# Fitting an antibody to a BrnT family toxin

How can an antibody cover greasy side chains while accommodating the charges beside them? This site on a bacterial BrnT family toxin mixes a hydrophobic helix face and neighbouring strands with lysine-bearing loops.

Target: MAQLAFLDKNRVILEDLEHSDDEKRYYCLGKIAEGVLTVRFTYRKKQIRIIGAGYWRKGKQIYERENKVH

Starting antibody Fv: VH: QVQLVQSGAEVKKPGSSVKVSCKASGGTFSYYGAGWVRQAPGQGLEWVGSVFPVFDNVNYARKFQGRVTITADKSSNIAYMELTSLRFEDTAVYYCARIEIPVSKSPEPSINMTMDVWGQGTTVTVSS VL: QSALTQPPSASGSPGQSVTISCTGTYNDDDDSAPVSWYQQHAGKVPKLMIFEDSKRPSGVPDRFSGSKSGNTASLTVSGLQAEDEADYYCSSADFLHLIFVFGGGTKLTVL

In silico complex, binder last:
């Protein structure tokens, strides 16, 4: 369940500058039981809408670097 | 199904602290949150704080920051709320509630947070 | 944290419809958060009646309906019955920041 990534207190939130022309888009990099999940979402008027989610190698690498996980 | 059972009523003096427990039975707090909401006599509901035990993620209302500690014991399915430096205005019924995180099945799924199951409440009276 | 404003009271006769409002006090971003509604009978615990502005949990009668327009959410109770006499609270949450807010509550009286 992609929403669980947001509950990780060590989550990493990044703005998706490539796709933020009309509506700001973000990535949430969060660790769940199965691994580090990358969740693409919009956040507007305090509402999260999930665009997609996956176990992406670059997302995992960023998460581990930001949290100093080896 | 899931029931939340809270610890019994407490009478406390000003300046002391209180710790209220909330045990989930017939279910678990796993992948749910535990929220704490209080209600002073004749007044409305006021959010105190929440914990998501699997993630050890704790959040407090600004009003209570520094005086409240919310914890959970995943193995026993018990959540706790401790409030320190008690004042007369802390007299209230303290509810625990299970926080569900439903995801809408619309074309663009959205996330919400709701308190779907409530405990019976714990009356805390602060008096001298 | 955001504030939600409700009228302190509302009333109606059996069979009528009553609408309770819930208005945010901040700009559009705060006022567009999804709204939930809780019912609390005197001496009882709150019960979730509406979530995501207009959705009903299983077991809630369809005479309870919710809507939102701009910064104002509304709970409408149609076909008013004596057992609907209770306090009603709106609530909003910010899932990104894990924050809840409750409105001040509305006492609904069935005349």
């Amino acid at each position: 369940m992609a929403q669980l990534a947001f509950l990780d207190k060590n989550r990493v939130i990044l703005e998706d500058l490539e796709h933020s022309d009309d509506e700001k888009r973000y990535y949430c990099l969060g660790k769940i039981a199965e691994g580090v999940l990358t969740v693409r979402f919009t956040y507007r008027k305090k509402q999260i809408r999930i665009i997609g989610a996956g176990y992406w190698r670059k997302g995992k690498q960023i998460y581990e670097r930001e949290n100093k996980v080896h | 199904q899931v029931q939340l059972v809270q610890s019994g009523a407490e009478v406390k003096k000003p300046g002391s602290s209180v710790k209220v427990s909330c045990k989930a039975s017939g279910g678990t707090f796993s992948y749910y949150g535990a929220g704490w909401v209080r209600q002073a006599p004749g007044q409305g509901l006021e959010w105190v704080g929440s914990v998501f035990p699997v993630f050890d993620n704790v959040n407090y209302a600004r009003k209570f920051q520094g005086r409240v500690t919310i914890t959970a014991d995943k193995s026993s399915n018990i959540a706790y709320m401790e409030l320190t430096s008690l004042r007369f205005e802390d007299t209230a019924v303290y509810y625990c509630a299970r926080i569900e995180i439903p995801v809408s099945k619309s074309p663009e799924p959205s996330i919400n947070m709701t308190m779907d199951v409530w405990g019976q409440g714990t009356t805390v009276t602060v008096s001298s | 944290q955001s504030a939600l404003t409700q009228p302190p009271s509302a009333s109606g006769s059996p069979g009528q419809s009553v609408t309770i409002s819930c208005t945010g006090t901040y700009n559009d971003d705060d006022d567009s958060a999804p709204v939930s509604w809780y019912q609390q009978h005197a001496g009882k615990v709150p019960k979730l009646m509406i979530f995501e502005d207009s959705k009903r949990p299983s077991g809630v009668p369809d005479r309870f309906s919710g809507s939102k327009s701009g910064n104002t959410a509304s709970l409408t109770v149609s076909g008013l019955q004596a057992e609907d006499e209770a306090d009603y609270y709106c609530s909003s949450a910010d899932f990104l920041h894990l924050i809840f807010v409750f409105g001040g509550g509305t006492k609904l009286t069935v005349l």

All structures and binding effects here are inferred by computation rather than observed. Numbering is sequential along each chain, and each trial alters the template, the best design so far.

## Trial 1: light-chain D28E

Problem: Light-chain Asp28 grazes target Lys45. What happens to binding with D28E?

Solution: Predicted binding deteriorates sharply. No reliable pose emerges. The charge is unchanged, so the extra length may be at fault.

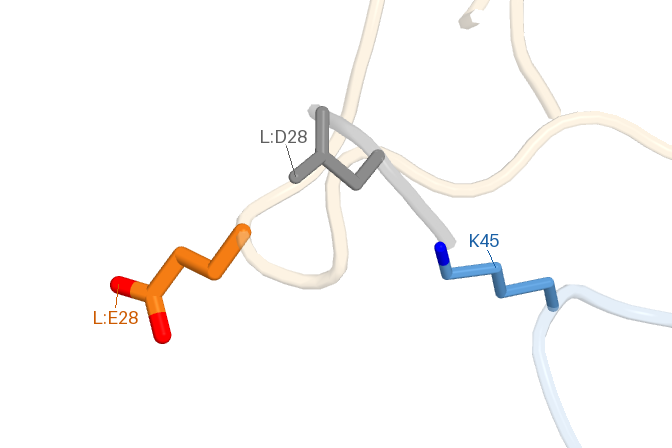
Light-chain D28E overlaid on the template's pose near target Lys45, with the old side chain gray, the new orange and the target blue. Throughout, dashed lines are the polar contacts of just the one model drawn; the text counts only contacts that most of the models share.

## Trial 2: heavy-chain S110I

Problem: Heavy-chain Ser110, in CDR-H3, rests against target Gln47. Does S110I damage the interface?

Solution: No, binding is predicted to benefit, and the swap is kept. Isoleucine still meets Gln47, and heavy-chain Val103 reaches target Ile50, although light-chain contacts with target Lys46 and Gln47 thin. A beta-branched residue may steady the extended backbone that pairs with the target's strand.

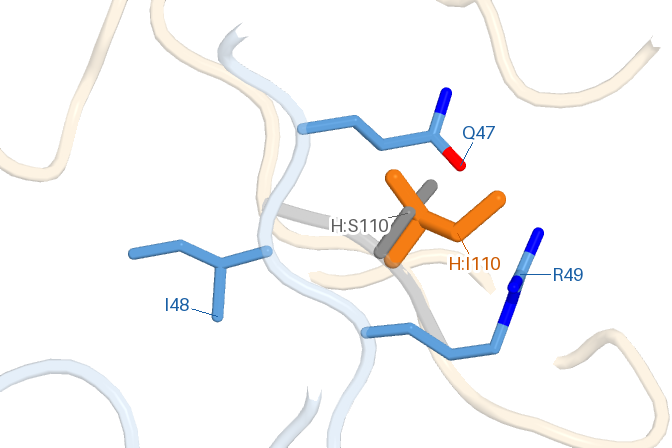
Heavy-chain S110I beside target Gln47, Ile48 and Arg49.

## Trial 3: light-chain L96F

Problem: Light-chain Leu96, in CDR-L3, touches target Phe6, Tyr43 and Ile48, and its backbone hydrogen-bonds to Arg11. Up, down or flat: binding after L96F?

Solution: Up, by prediction, and the swap joins the template. Phenylalanine keeps those contacts and also lies against target Arg11, Ile13 and Phe41. The larger ring probably fills this aromatic-rich patch more completely.

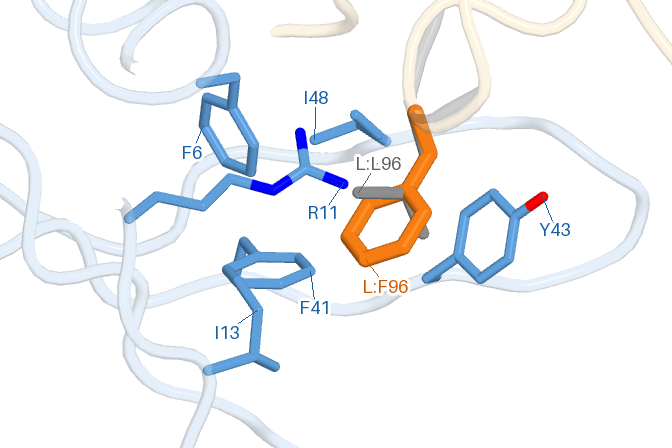
Light-chain L96F among target Phe6, Arg11, Ile13, Phe41, Tyr43 and Ile48.

## Trial 4: heavy-chain P109K

Problem: Heavy-chain Pro109 lies against target Ile50, their backbones hydrogen-bonded. Which way does P109K shift affinity?

Solution: Downward; predicted affinity drops steeply. The variant cannot be placed with confidence. Proline's ring probably supplies shape and packing that flexible lysine cannot.

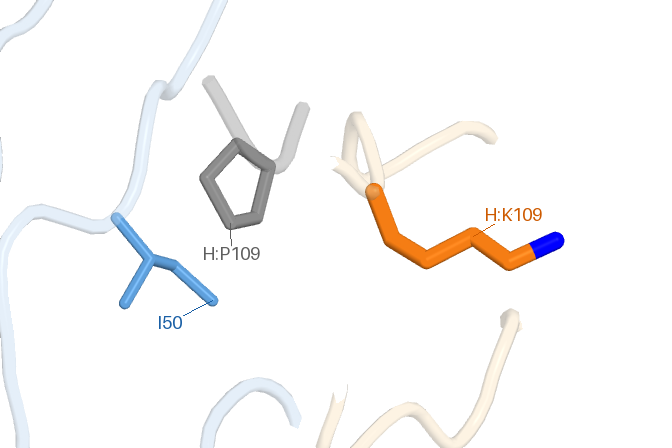
Heavy-chain P109K overlaid on the template's pose near target Ile50.

## Trial 5: heavy-chain Y31F/N57Y, light-chain D29N

Problem: Heavy-chain Tyr31 touches target Leu4. Heavy-chain Asn57 hydrogen-bonds to the target's Leu7 backbone and meets Lys9, while light-chain Asp29 has no lasting contact. Is Y31F/N57Y with D29N deleterious?

Solution: Yes, severely so in the model. Heavy-chain Phe31 leaves Leu4, Tyr57 touches Leu7 without the hydrogen bond, and Asp56 loses its salt bridge to Lys9. These losses may outweigh new light-chain contacts, but no single swap can be blamed.

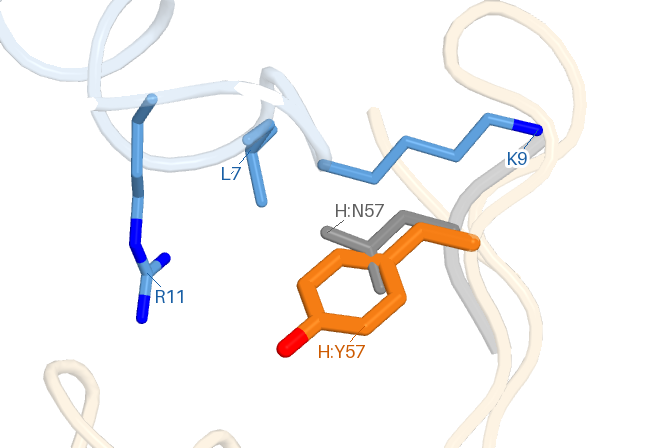
Heavy-chain N57Y near target Leu7, Lys9 and Arg11.

## Trial 6: heavy-chain F52W/K105S, light-chain D30S

Problem: Heavy-chain Phe52 contacts target Leu7, heavy-chain Lys105 has no steady partner, and light-chain Asp30 brushes target Lys45. What happens with F52W/K105S plus D30S?

Solution: Predicted binding improves, and all three swaps carry forward. Tryptophan stays on Leu7, neither serine engages the target, and light-chain Tyr26 now meets target Lys46. The contacts do not reveal which swap helps.

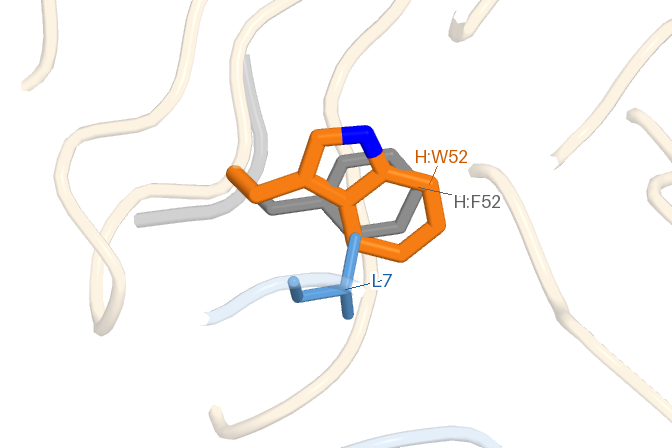
Heavy-chain F52W beside target Leu7.

## Trial 7: heavy-chain N112G

Problem: Heavy-chain Asn112 makes no lasting target contact. Does N112G damage the interface?

Solution: Yes, modelled binding suffers greatly. Glycine makes none either, but CDR-H3 loses its hydrogen bond to target Gln3 and salt bridge to Arg49, while picking up target Met1 and Ile51. Glycine's freedom may let the loop shift.

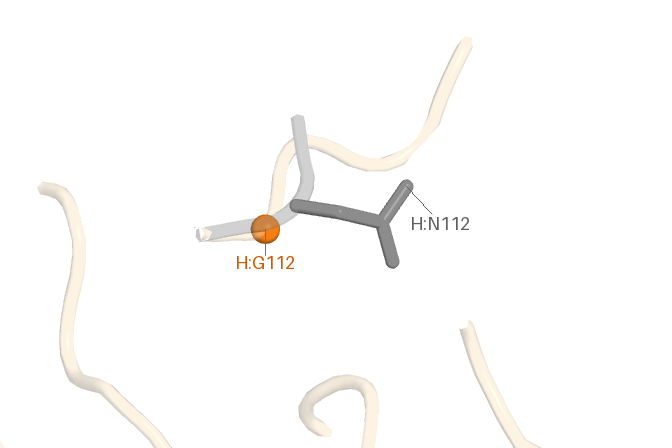
Heavy-chain N112G, with no target residue near enough to draw.

## Trial 8: heavy-chain V58P/E108D, light-chain P34D

Problem: Heavy-chain Glu108 forms a salt bridge with target Arg49; heavy-chain Val58 and light-chain Pro34 lack steady target contacts. Up, down or flat after V58P/E108D with P34D?

Solution: Down, the model predicts. Heavy-chain Asp108 touches Arg49 without the bridge, and light-chain Asp34 skims target Gln47. Aspartate may be too short at 108, though either proline change could also matter.

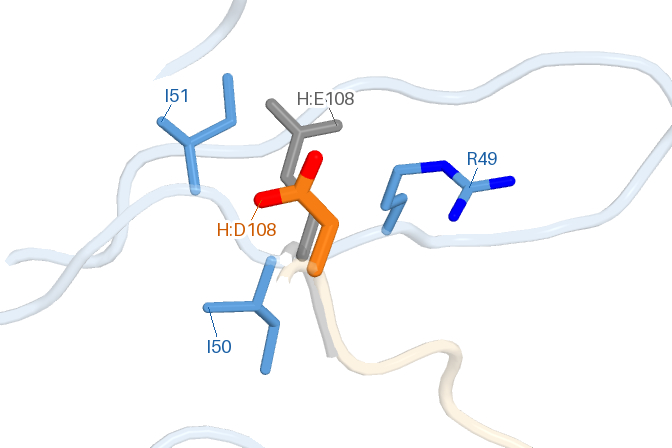
Heavy-chain E108D near target Arg49, Ile50 and Ile51.

## Trial 9: heavy-chain E100I

Problem: Heavy-chain Glu100 has no steady partner on the target. Which way does E100I shift affinity?

Solution: Downward; computed affinity falls sharply. Isoleucine finds no partner, and CDR-H3 loses its hydrogen bond to target Gln3 and bridge to Arg49. Glutamate may support the loop's shape from within.

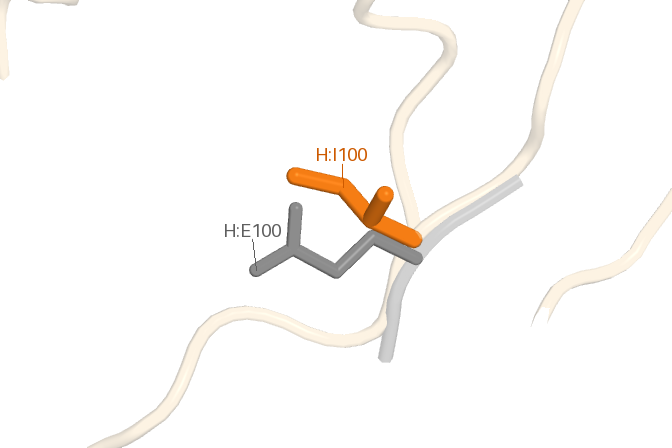
Heavy-chain E100I, with no target residue near enough to draw.

## Trial 10: light-chain D29E/S30F/D94N

Problem: Light-chain Asp94 hydrogen-bonds to target Tyr43 and touches Lys46. Light-chain Asp29 grazes target Lys45, and light-chain Ser30 is unengaged. Is D29E/S30F/D94N deleterious?

Solution: Yes, the predicted loss is large. The asparagine only brushes Tyr43, the glutamate skims Lys46, and the phenylalanine holds nothing. Heavy-chain hydrogen bonds to target Gln3 and Ile50 also vanish. Removing a carboxylate beside Tyr43 and Lys46 is a plausible cause, but is not isolated.

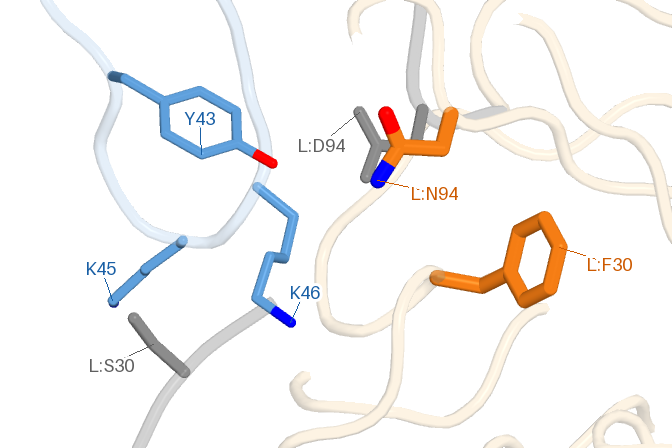
Light-chain S30F/D94N near target Tyr43, Lys45 and Lys46.

## Trial 11: light-chain F95M

Problem: Light-chain Phe95 nestles among target Gln3, Phe6, Leu7 and Ile48. What happens to binding with F95M?

Solution: Modelled binding deteriorates greatly. Methionine retains only Leu7 and Ile48, and CDR-H3 loses bonds to target Gln3 and Arg49. A broad ring seems to span helix and strand better than a slender chain.

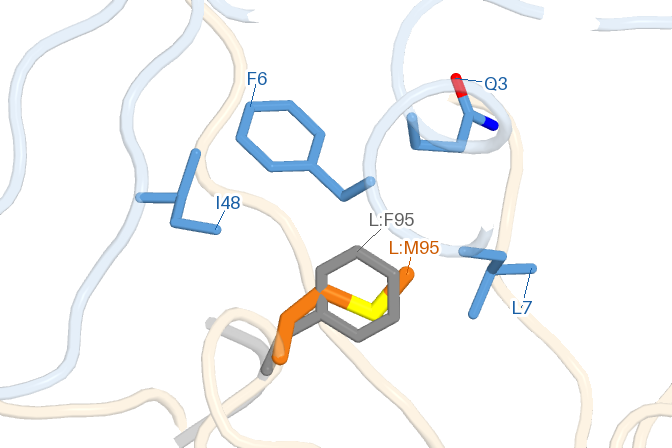
Light-chain F95M among target Gln3, Phe6, Leu7 and Ile48.

## Trial 12: heavy-chain W52F

Problem: Heavy-chain Trp52 leans on target Leu7. Does W52F damage the interface?

Solution: No, predicted binding roughly holds, and the template keeps tryptophan. Phenylalanine covers Leu7 too. Either ring apparently suffices, suggesting that trial 6 owes its gain to one or both serine swaps.

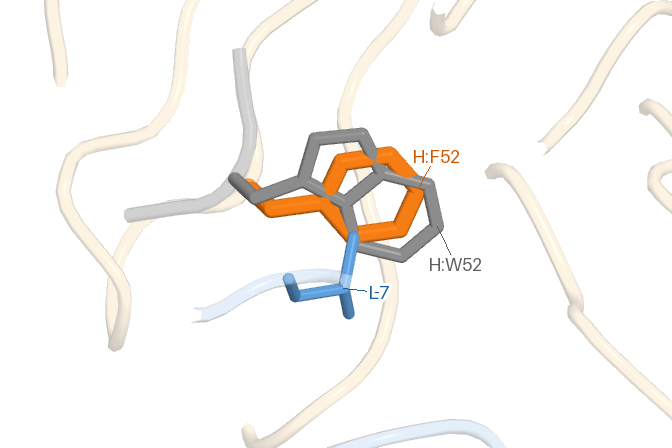
Heavy-chain W52F beside target Leu7.

## Trial 13: heavy-chain D56E/I110S, light-chain A33R

Problem: Heavy-chain Asp56 holds target Lys9 by a salt bridge and a backbone hydrogen bond. Heavy-chain Ile110 meets target Gln47, and light-chain Ala33 skims target Lys45 through Gln47. Up, down or flat after D56E/I110S with A33R?

Solution: Far down, by prediction, with no trustworthy pose. Undoing trial 2 probably costs something, as may lengthening the acid or putting arginine beside lysines. Their shares cannot be separated.

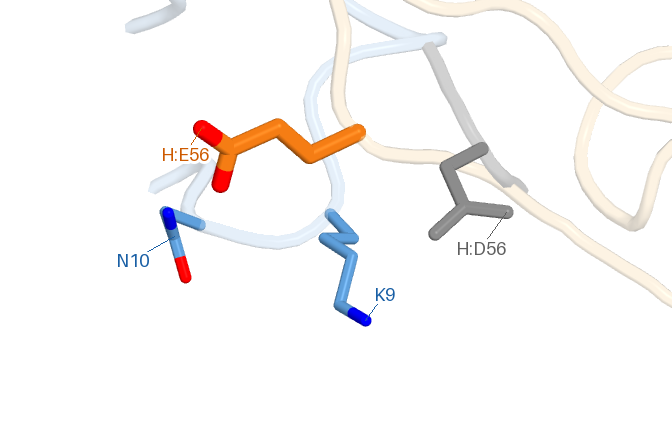
Heavy-chain D56E near target Lys9 and Asn10.

## Trial 14: heavy-chain P109K

Problem: In the present template, heavy-chain Pro109 still touches target Ile50 and bonds to its backbone. Which way does P109K shift affinity here?

Solution: Downward; expected affinity again drops steeply. Lysine keeps the backbone bond but loses the packing, and the neighbouring bridge to target Arg49 breaks. This supports a role for proline's ring, and a positive charge near Arg49 may add to the cost.

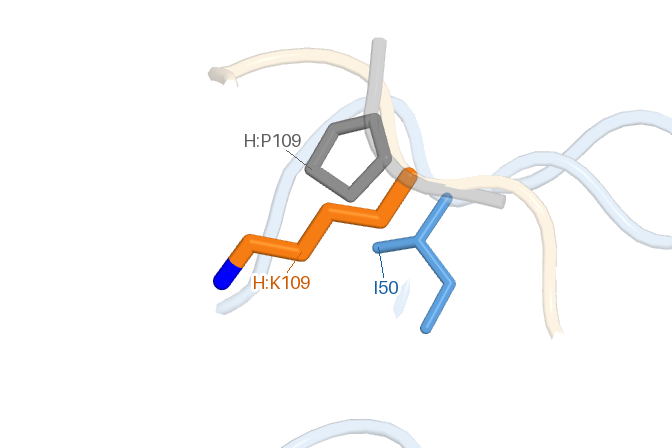
Heavy-chain P109K beside target Ile50.

## Trial 15: heavy-chain D56W

Problem: Heavy-chain Asp56, in CDR-H2, pairs with target Lys9. Is D56W deleterious?

Solution: Yes, strongly so by computation. No dependable pose is found. Tryptophan cannot form the salt bridge, and its bulk may crowd the target's loop.

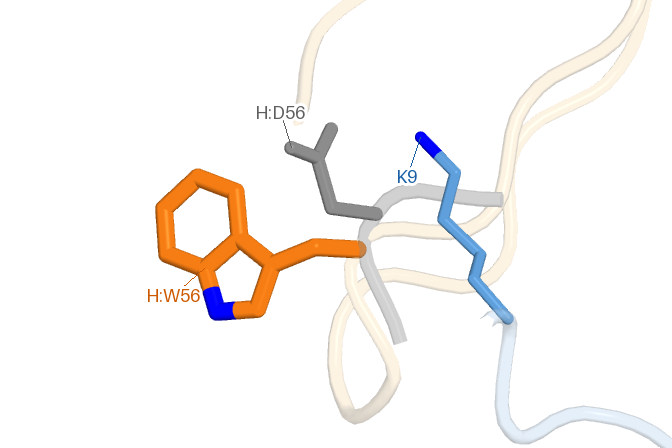
Heavy-chain D56W near target Lys9.

## Trial 16: heavy-chain I110V, light-chain Y26H/S30P

Problem: Heavy-chain Ile110 contacts target Gln47, light-chain Tyr26 contacts target Lys46, and light-chain Ser30 is unengaged. What happens with I110V plus Y26H/S30P?

Solution: Predicted binding stays about level, and the template stands. Valine touches target Gln47 and Arg49, while histidine and proline make no steady contact. Valine may preserve the benefit of beta-branching, though opposing effects could cancel.

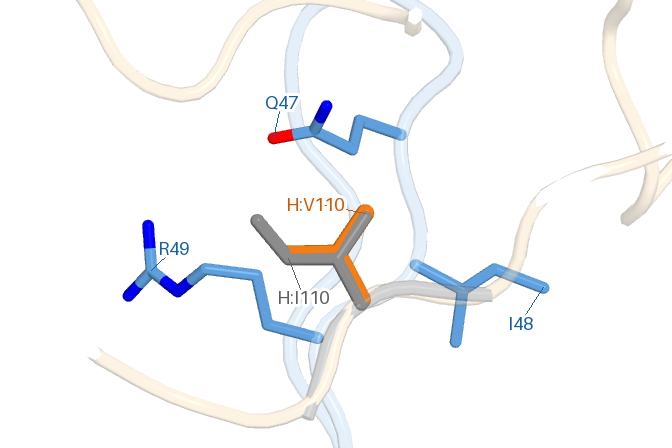
Heavy-chain I110V beside target Gln47, Ile48 and Arg49.

## What this target wants

The best design comes from trial 6 and carries heavy-chain F52W/K105S/S110I and light-chain D30S/L96F. It is predicted to bind far better than the start, through a confidently modelled interface.

Final design: VH: QVQLVQSGAEVKKPGSSVKVSCKASGGTFSYYGAGWVRQAPGQGLEWVGSVWPVFDNVNYARKFQGRVTITADKSSNIAYMELTSLRFEDTAVYYCARIEIPVSSSPEPIINMTMDVWGQGTTVTVSS VL: QSALTQPPSASGSPGQSVTISCTGTYNDDSDSAPVSWYQQHAGKVPKLMIFEDSKRPSGVPDRFSGSKSGNTASLTVSGLQAEDEADYYCSSADFFHLIFVFGGGTKLTVL

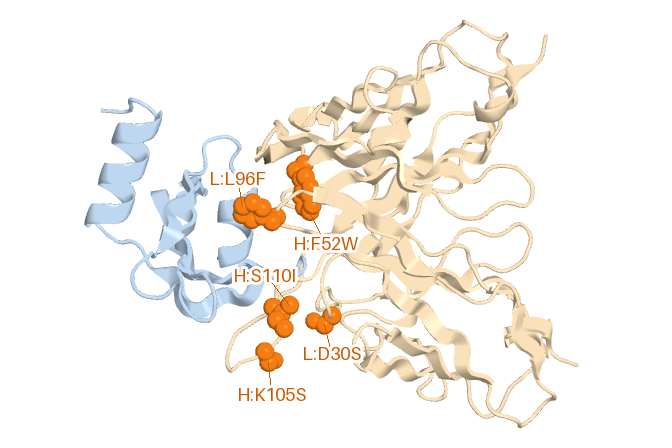
The final complex, with the target pale blue, the binder pale orange and side chains that differ from the start as orange spheres.

The predictions favor an aromatic centre: phenylalanines at light-chain 95 and 96 over the patch around target Phe6 and Ile48, and either phenylalanine or tryptophan at heavy-chain 52 against target Leu7. Along the target's strand, they favor heavy-chain Pro109 and a beta-branched residue at 110. Heavy-chain Ile111, never varied, continues that backbone pairing with target Ile48.

Around this centre, they favor keeping the acids: heavy-chain Asp56 for target Lys9, light-chain Asp28 near target Lys45 and, less certainly, heavy-chain Glu108 for target Arg49 and light-chain Asp94 for target Tyr43. They argue against changing the reach or charge of these acids, placing lysine at heavy-chain 109, or casually replacing heavy-chain Glu100 and Asn112, which appear to shape CDR-H3 without holding the target themselves.